A tryptophan set in a beta strand is the landmark of this site on a glyoxalase from Alteromonadales. The site also offers tyrosines, valines and methionines to pack against, along with a scattering of charged side chains. The binder is a nanobody, and every structure and binding outcome described here is computed, not measured.

The target sequence: MSDKIGEMAWLDLTVDNATEVKDFYQRVIGWQVENVAMGDHNDYVMKSPDSGEAISGICHAKGVNASMPATWLPYFLVKDINDAVANVIELGGELLTEIKQVGKDKHVVIKDPAGAVCSLYQQG

The starting nanobody: QLQLVESGGGLVQAGGSMRLSCAASGTIGAYPVGWHRQAPGKQRELVAKISNTGTRYDDSVKGRFTISRDNTKNTVYLQMNSLKVEDTAVYYCAAILLGLDAQEYWGQGTQVTVSS

Structure prediction before any mutation:
């Protein structure tokens, strides 16, 4: 089986006004919206109108993510997140989050030397 | 909150086949979903995983188990063929909501018992 290293695994947007922003992209792109209940609010999965496949997530900036920049985060698969982070730092980038573990998967948000932001994801 | 419900477990003879289902309360086609199992006295272990980028299998089940999903039913399946006594376990499905506040959601499990 293949891990598809280097491919984009997901696309997510974290913003304060996610309810309004998901309406914006529904109108601009034509995505379908599915609510994901998070207890006291909804986050959103955005889906292709043609295939019904999930394309992206739009989430509220709450908790530890309240200060995240309002920018689309692609998640790129890496083989070893510790090695990737070491290279990020050595090559003039920086971590915007700590390495977080969810189940056996790990992810981290980084900034490259040009200031662009993305997420790195290691499948467990 | 996302809810996962496993079904399809039971008693089966060695060499037989069984299909487990993991029904989700919402869209799971975007999320990594894994089947895990826990045999008595053992640690829970990942058996198979499906995500946007493909499928993965533990070496002990390669060629015998197949994970798949039907997004129209929000359901992930584990087809188990050529079952062995050592496959006896409680099988759990788990999903990860990708994003910065993602967490892992678990079902309650379904018992699979393989008799010799």
């Amino acid at each position: 089986m293949s891990d598809k290293i280097g491919e984009m695994a997901w696309l997510d947007l974290t913003v304060d006004n996610a309810t309004e922003v998901k309406d914006f992209y529904q109108r601009v792109i034509g995505w379908q919206v599915e609510n994901v209940a998070m207890g006291d609010h909804n986050d959103y999965v955005m889906k292709s109108p043609d295939s019904g496949e999930a394309i992206s997530g739009i989430c509220h900036a709450k908790g530890v993510n309240a200060s995240m920049p309002a920018t689309w985060l692609p998640y790129f698969l890496v083989k070893d997140i510790n090695d990737a982070v070491a290279n990020v730092i050595e090559l003039g980038g920086e971590l915007l989050t700590e390495i977080k573990q969810v189940g056996k998967d790990k992810h981290v948000v980084i900034k490259d030397p040009a200031g662009a932001v993305c997420s790195l994801y290691q499948q467990g | 909150q996302l809810q996962l419900v496993e079904s399809g477990g039971g008693l089966v003879q060695a060499g037989g086949s069984m299909r487990l289902s993991c029904a989700a309360s919402g869209t799971i086609g975007a999320y990594p979903v894994g089947w895990h199992r826990q045999a008595p006295g053992k640690q829970r272990e990942l058996v198979a995983k499906i995500s946007n980028t493909g499928t993965r299998y533990d070496d002990s089940v390669k060629g015998r188990f197949t994970i798949s999903r039907d997004n129209t039913k929000n359901t992930v399946y584990l087809q188990m063929n050529s079952l062995k006594v050592e496959d006896t376990a409680v099988y759990y499905c788990a999903a990860i909501l990708l994003g910065l506040d993602a967490q892992e959601y678990w079902g309650q499990g379904t018992q699979v018992t393989v008799s010799s």

Numbering runs sequentially along each chain, without an antibody scheme. At the start, the binder's Ala30 in CDR1 and Leu98 in CDR3 rest against that tryptophan, target Trp10, while CDR2 forms salt bridges to target Asp3 and Asp105. Each trial edits the binder, working from the running best, and only improvements are carried forward.

Does Lys49Met in CDR2 raise, lower or preserve binding to the target?

Result: It is predicted to lower it. Lys49 forms a salt bridge with target Asp105, whereas methionine finds no lasting partner. Blaming the lost charge is tempting, but one substitution cannot separate charge from shape or polarity.

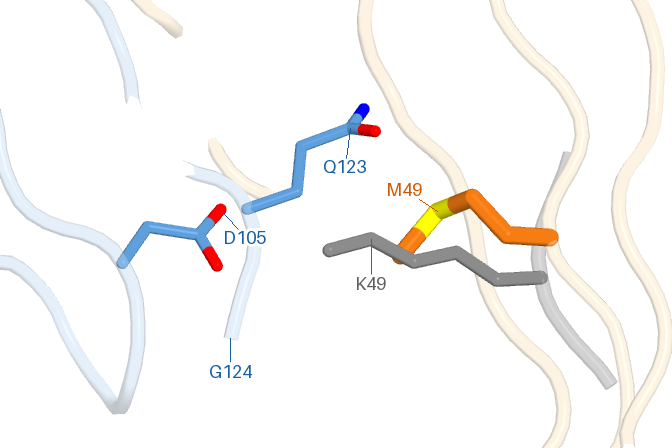
Lys49Met, with the old side chain in gray, the new one in orange, and target Asp105, Gln123 and Gly124 in blue. Only one of the repeated predictions is pictured each time, with dashes for its possible hydrogen bonds; a bond that most other predictions lack is treated as absent in the text.

Is the Lys49Asp variant better, worse or a tie?

Result: A predicted tie. Aspartate also gives up the bridge to target Asp105, and binder Arg56 loses its bridge to target Asp3. The Lys49 bridge therefore looks dispensable, and the position may simply prefer a polar side chain. Lysine stays.

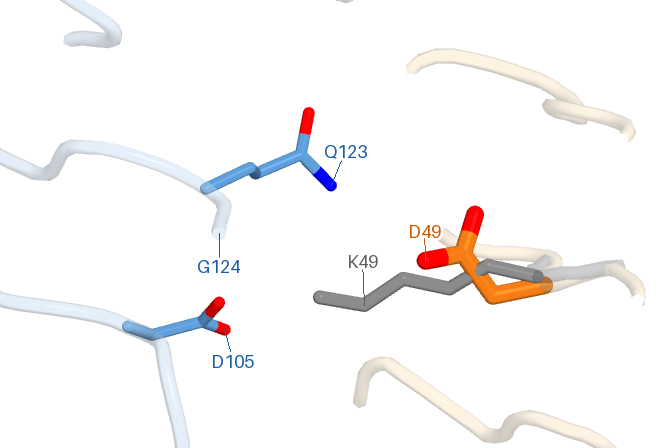
Lys49Asp beside target Asp105, Gln123 and Gly124.

Would Asp101Asn in CDR3 hurt how this binder sticks to the target?

Result: No, no real effect is predicted. Aspartate only grazes target Met38 and Asn65, while the neutral amide lies against the first and hydrogen-bonds to the second. The closer contact brings no clear advantage, so the edit is dropped.

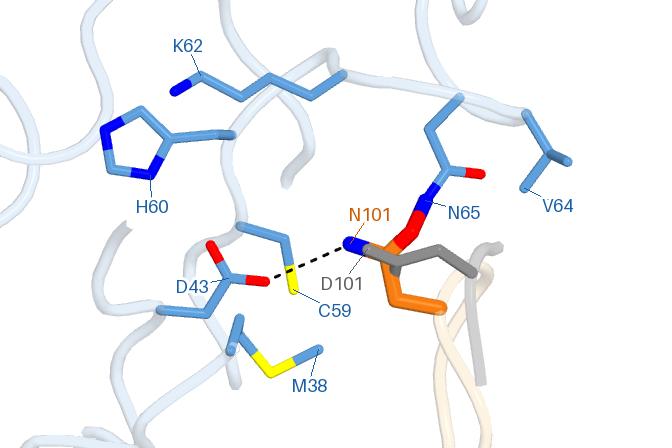
Asp101Asn with nearby target residues, including Met38, Asp43 and Asn65.

Does Arg56Ile in CDR2 raise, lower or preserve binding?

Result: Predicted binding is preserved. Arginine's salt bridge to target Asp3 and hydrogen bond to the backbone of target Gly124 disappear. Isoleucine keeps a contact with target Met1 and adds Gln123, which may compensate. The starting design remains the running best.

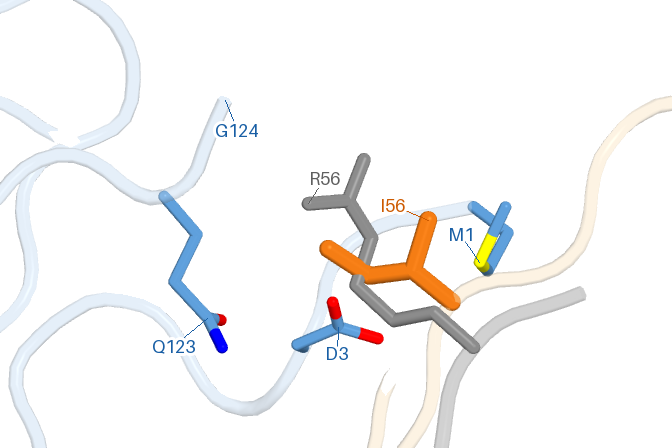
Arg56Ile among target Met1, Asp3, Gln123 and Gly124.

How does Leu100Thr in CDR3 come out: better, worse or tied?

Result: Better, by prediction. Leucine leans on target Asn65 and Met68 and can hydrogen-bond only through its backbone. Threonine keeps the Met68 contact, hydrogen-bonds to Asn65, and adds backbone hydrogen bonds with target Tyr75 and Lys100. A small polar residue plausibly lets the loop settle closer. Thr100 is carried forward.

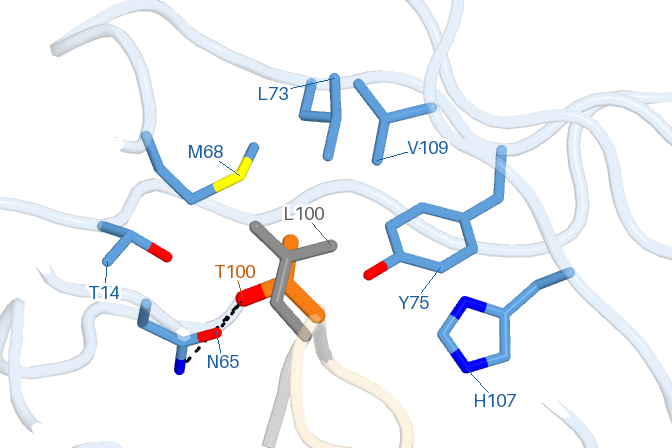
Leu100Thr with target residues including Thr14, Asn65, Met68 and Tyr75.

Would Thr27Leu/Ser51Met/Leu97Phe, one edit in each CDR, hurt binding?

Result: Yes, it's predicted to hurt. Leu27 loses threonine's hydrogen bonds to target Glu34 and Lys47, and Met51 trades a hydrogen bond to target Gln123 for packing. Phe97 reaches target Val36 and Met38, but the binder shifts and its Leu98 leaves target Trp10. No single edit can be blamed.

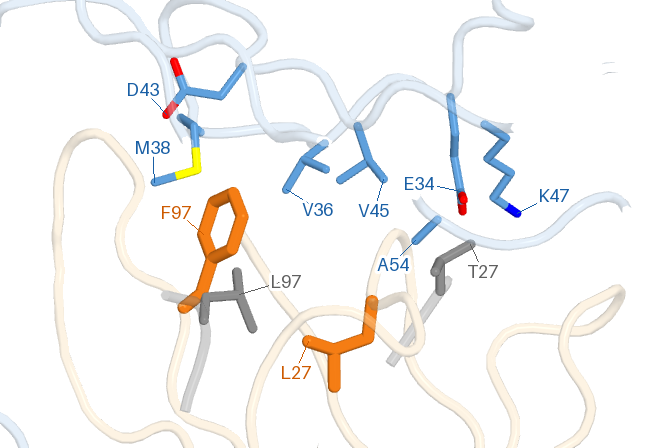
Thr27Leu and Leu97Phe with target residues including Glu34, Val36, Met38 and Lys47.

Does Arg56Tyr raise, lower or preserve binding?

Result: It lowers modelled binding. In the running best, Arg56 hydrogen-bonds to the backbone of target Gly124, while tyrosine only rests on target Met1. Isoleucine loses that bond without penalty in the earlier trial, so the rigid ring may be the awkward part.

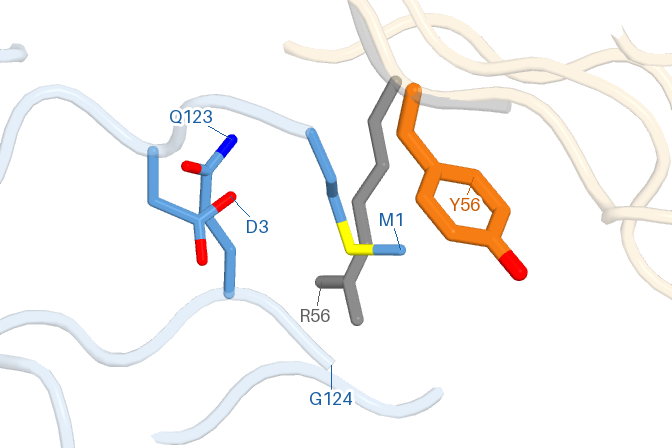
Arg56Tyr near target Met1, Asp3, Gln123 and Gly124.

Is Thr53Ile/Leu98Val/Gly99Ser, spanning CDR2 and CDR3, better, worse or a tie?

Result: Far worse, as computed. Ile53 keeps threonine's contacts with target Lys4, Ala9 and Leu77, and Val98 still meets target Trp10 and Tyr121 while adding Tyr75. The backbone hydrogen bond at binder position 99 moves from target Tyr75 to Asp12, and bonds to target Lys47 and Gln123 vanish elsewhere. The loops may sit differently, though the contacts hardly explain so large a drop.

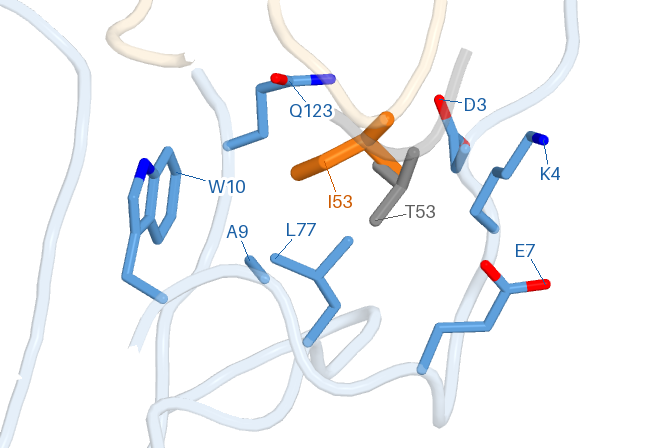
Thr53Ile with target residues including Lys4, Ala9 and Leu77.

Would Ile96Val/Leu97Asp/Gly99Ala, all in CDR3, hurt how the binder sticks?

Result: Yes, it's predicted to hurt badly. Beforehand, Ile96 sits against target Val102 and Asp105, Leu97 brushes target Val36, and Gly99 has a backbone bond with target Tyr75. Afterward the binder cannot be placed reliably, so there are no new contacts to read. A charge beside a nonpolar patch is one possible cause.

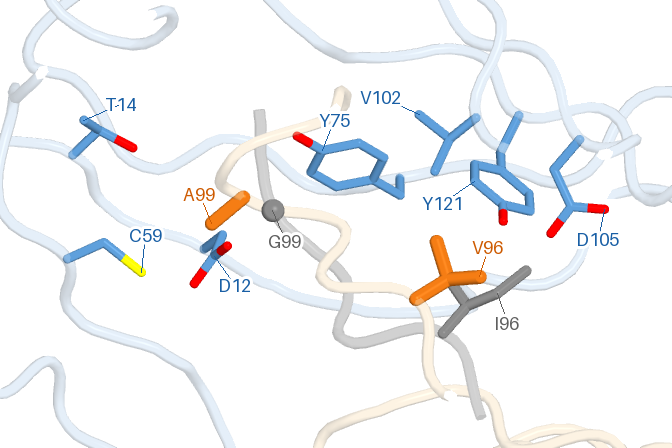
Gly99Ala and Ile96Val with target residues including Tyr75, Val102 and Asp105.

Does Pro32Phe in CDR1 raise, lower or preserve binding?

Result: It is predicted to raise it. Proline scarcely reaches target Asp105 and Tyr121, whereas phenylalanine nestles against target Ala9, Leu77, Tyr121 and Gln123. Covering this largely nonpolar patch apparently outweighs the hydrogen bonds lost by binder Ser51 and Asn52. Phe32 joins the running best.

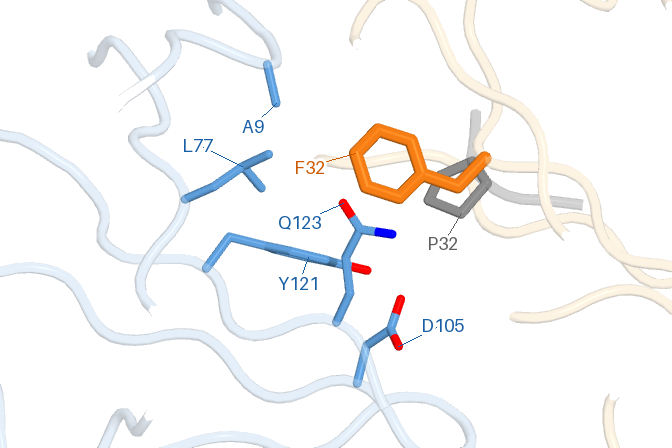
Pro32Phe among target Ala9, Leu77, Asp105, Tyr121 and Gln123.

Better, worse or tie: which describes Thr100Trp?

Result: Worse, in the prediction. Tryptophan lies against target Asn65 and Met68 and keeps the backbone bond with target Lys100, but forfeits threonine's hydrogen bonds with target Thr14, Asn65 and Tyr75. As with leucine, bulk seems a poor substitute for these polar links.

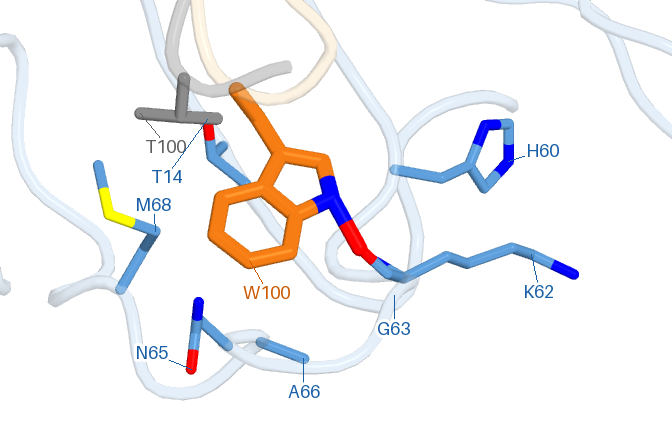
Thr100Trp with target residues including Thr14, Asn65 and Met68.

Would Gly99Ser/Gln103Lys/Glu104Leu in CDR3 hurt binding?

Result: No, it's actually expected to help. Gly99 makes only glancing contacts in the running best, and Ser99 restores the backbone bond with target Tyr75. Lys103 gives up glutamine's contact with target Met38, while Leu104, like the glutamate it replaces, just skims target Val102 and Gly103. Binder Asp101 also no longer sits near target Asp43, which may ease repulsion. The three edits share the credit and are kept.

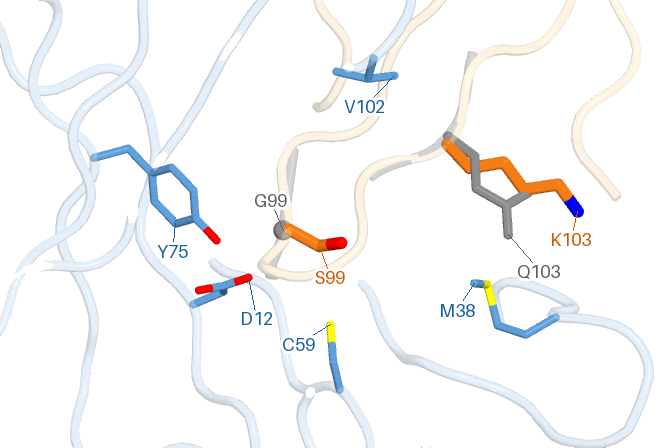
Gly99Ser and Gln103Lys with target residues including Met38, Tyr75 and Val102.

Does Gly26His in CDR1 raise, lower or preserve binding?

Result: Computed binding goes down. Glycine grazes target Glu34, and histidine only skims the stretch from there to Ala37. Next door, binder Thr27 loses its hydrogen bond and packing with target Lys47, suggesting that glycine's flexibility helps position its neighbor.

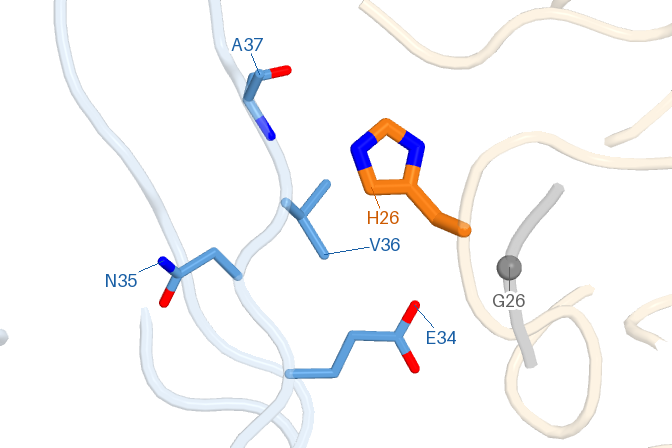
Gly26His alongside target Glu34, Asn35, Val36 and Ala37.

Is Gly29Ala/Asp101Asn/Leu104Tyr, in CDR1 and CDR3, better, worse or a tie?

Result: Far worse, by prediction. Tyr104 improves on leucine's faint contact with target Val102 and Gly103 and hydrogen-bonds to target Asp105, while binder positions 29 and 101 remain peripheral. Yet binder Thr27 again loses target Lys47, and binder Leu97 leaves target Val36. A disturbed CDR1 is one possibility, but the trial isolates no cause.

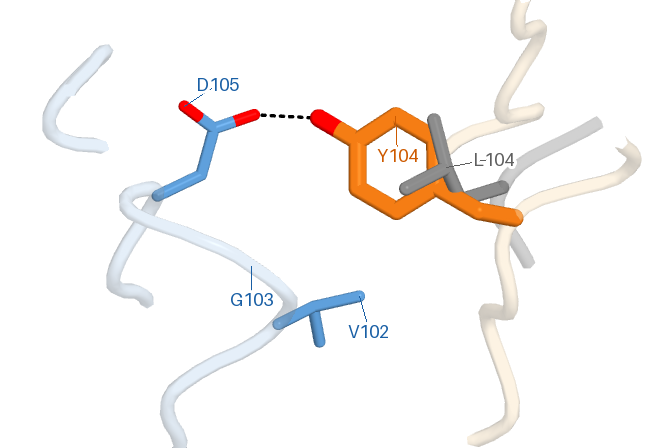
Leu104Tyr beside target Val102, Gly103 and Asp105.

Would Tyr31Phe in CDR1 hurt how the binder sticks?

Result: Yes, a large loss is predicted. Tyrosine only brushes target Val36, and phenylalanine has no lasting contact. With just that hydroxyl removed, binder Thr27 loses hydrogen bonds to target Glu34 and Lys47. The hydroxyl may support the loop's shape, since its direct contacts do not explain the result.

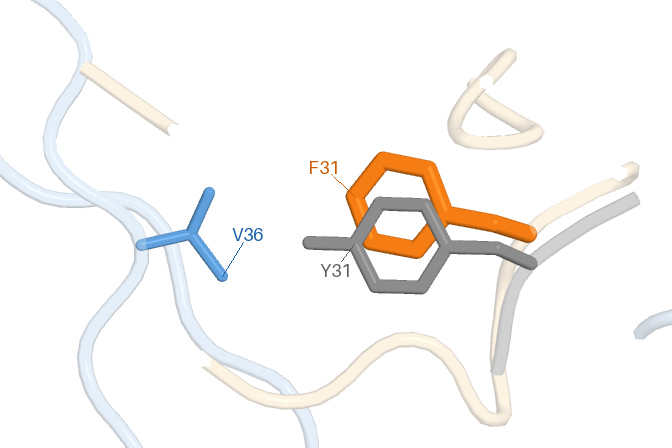
Tyr31Phe near target Val36.

Does Val33Met/Arg56Asn/Ala102Ser, one edit in each CDR, raise, lower or preserve binding?

Result: It raises predicted binding. Neither valine nor methionine at position 33 engages the target. Asn56 replaces arginine's broader contacts, including a salt bridge to target Asp3, with a hydrogen bond to that aspartate. Ser102 keeps alanine's packing against target Val102 and adds a hydrogen bond to target His107. Binder Lys49 also switches from target Asp105 to the backbone of Gly124. Short polar groups may suit these spots, but the gain belongs to the set, and all three are kept.

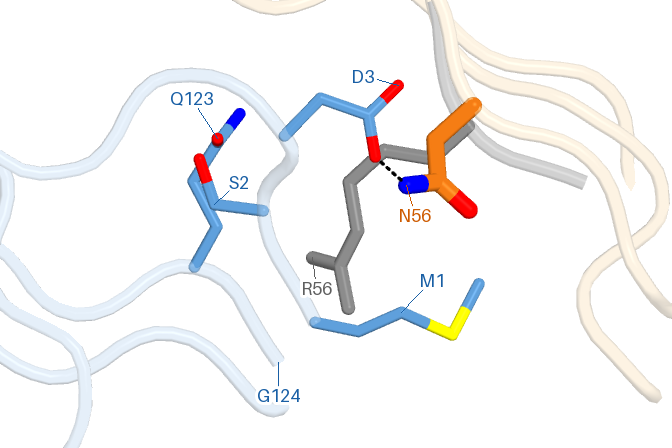
Arg56Asn with target residues including Asp3, Gln123 and Gly124.

Is Ile96Trp in CDR3 better, worse or a tie?

Result: Far worse, as modelled. Isoleucine fits against target Val102 and Asp105, while the tryptophan variant yields no trustworthy arrangement on the target. The indole may be too large for the space, though there are no contacts to confirm it.

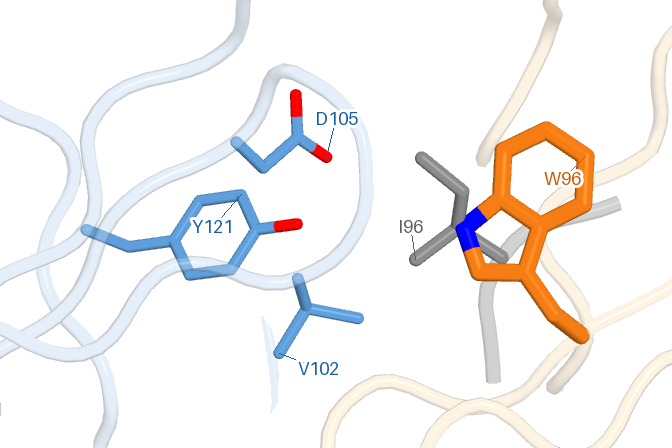
Ile96Trp with target Val102, Asp105 and Tyr121.

The overall best design carries Pro32Phe/Val33Met/Arg56Asn/Gly99Ser/Leu100Thr/Ala102Ser/Gln103Lys/Glu104Leu. It is predicted to bind far better than the start, and its interface is modelled with confidence.

Its sequence: QLQLVESGGGLVQAGGSMRLSCAASGTIGAYFMGWHRQAPGKQRELVAKISNTGTNYDDSVKGRFTISRDNTKNTVYLQMNSLKVEDTAVYYCAAILLSTDSKLYWGQGTQVTVSS

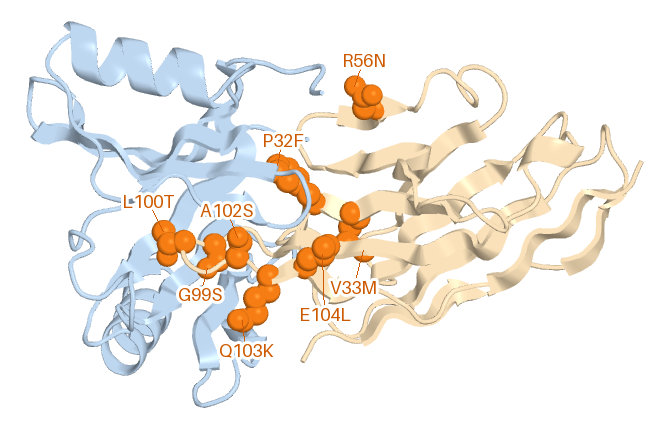
The final complex, with the target in pale blue, the binder in pale orange, and side chains that differ from the start as orange spheres.

The predictions favor a binder that covers this target's nonpolar strand surface and pins it with hydrogen bonds. Binder Ala30 and Leu98 cover target Trp10, while binder Thr53, Ile96 and Leu97 extend the packing to target Leu77, Val102 and Val36, respectively. The clearest preferences, each isolated by a single edit, are phenylalanine at binder position 32, facing target Ala9 and Tyr121, and a small polar threonine at position 100, bonding with target Thr14, Asn65 and Tyr75.

In CDR1, the predictions favor keeping Thr27 bonded to target Glu34 and Lys47, and keeping Gly26 and Tyr31 even though they hardly meet the target. Serines at binder positions 99 and 102 and asparagine at 56 look suitable, although their support comes only from combined edits. Position 49 appears to need polarity more than a particular charge.

The changes to avoid, by these predictions, are tryptophan at binder position 96 or 100, tyrosine at 56, methionine at 49, and edits that gain a local contact while loosening the hydrogen bonds of CDR1.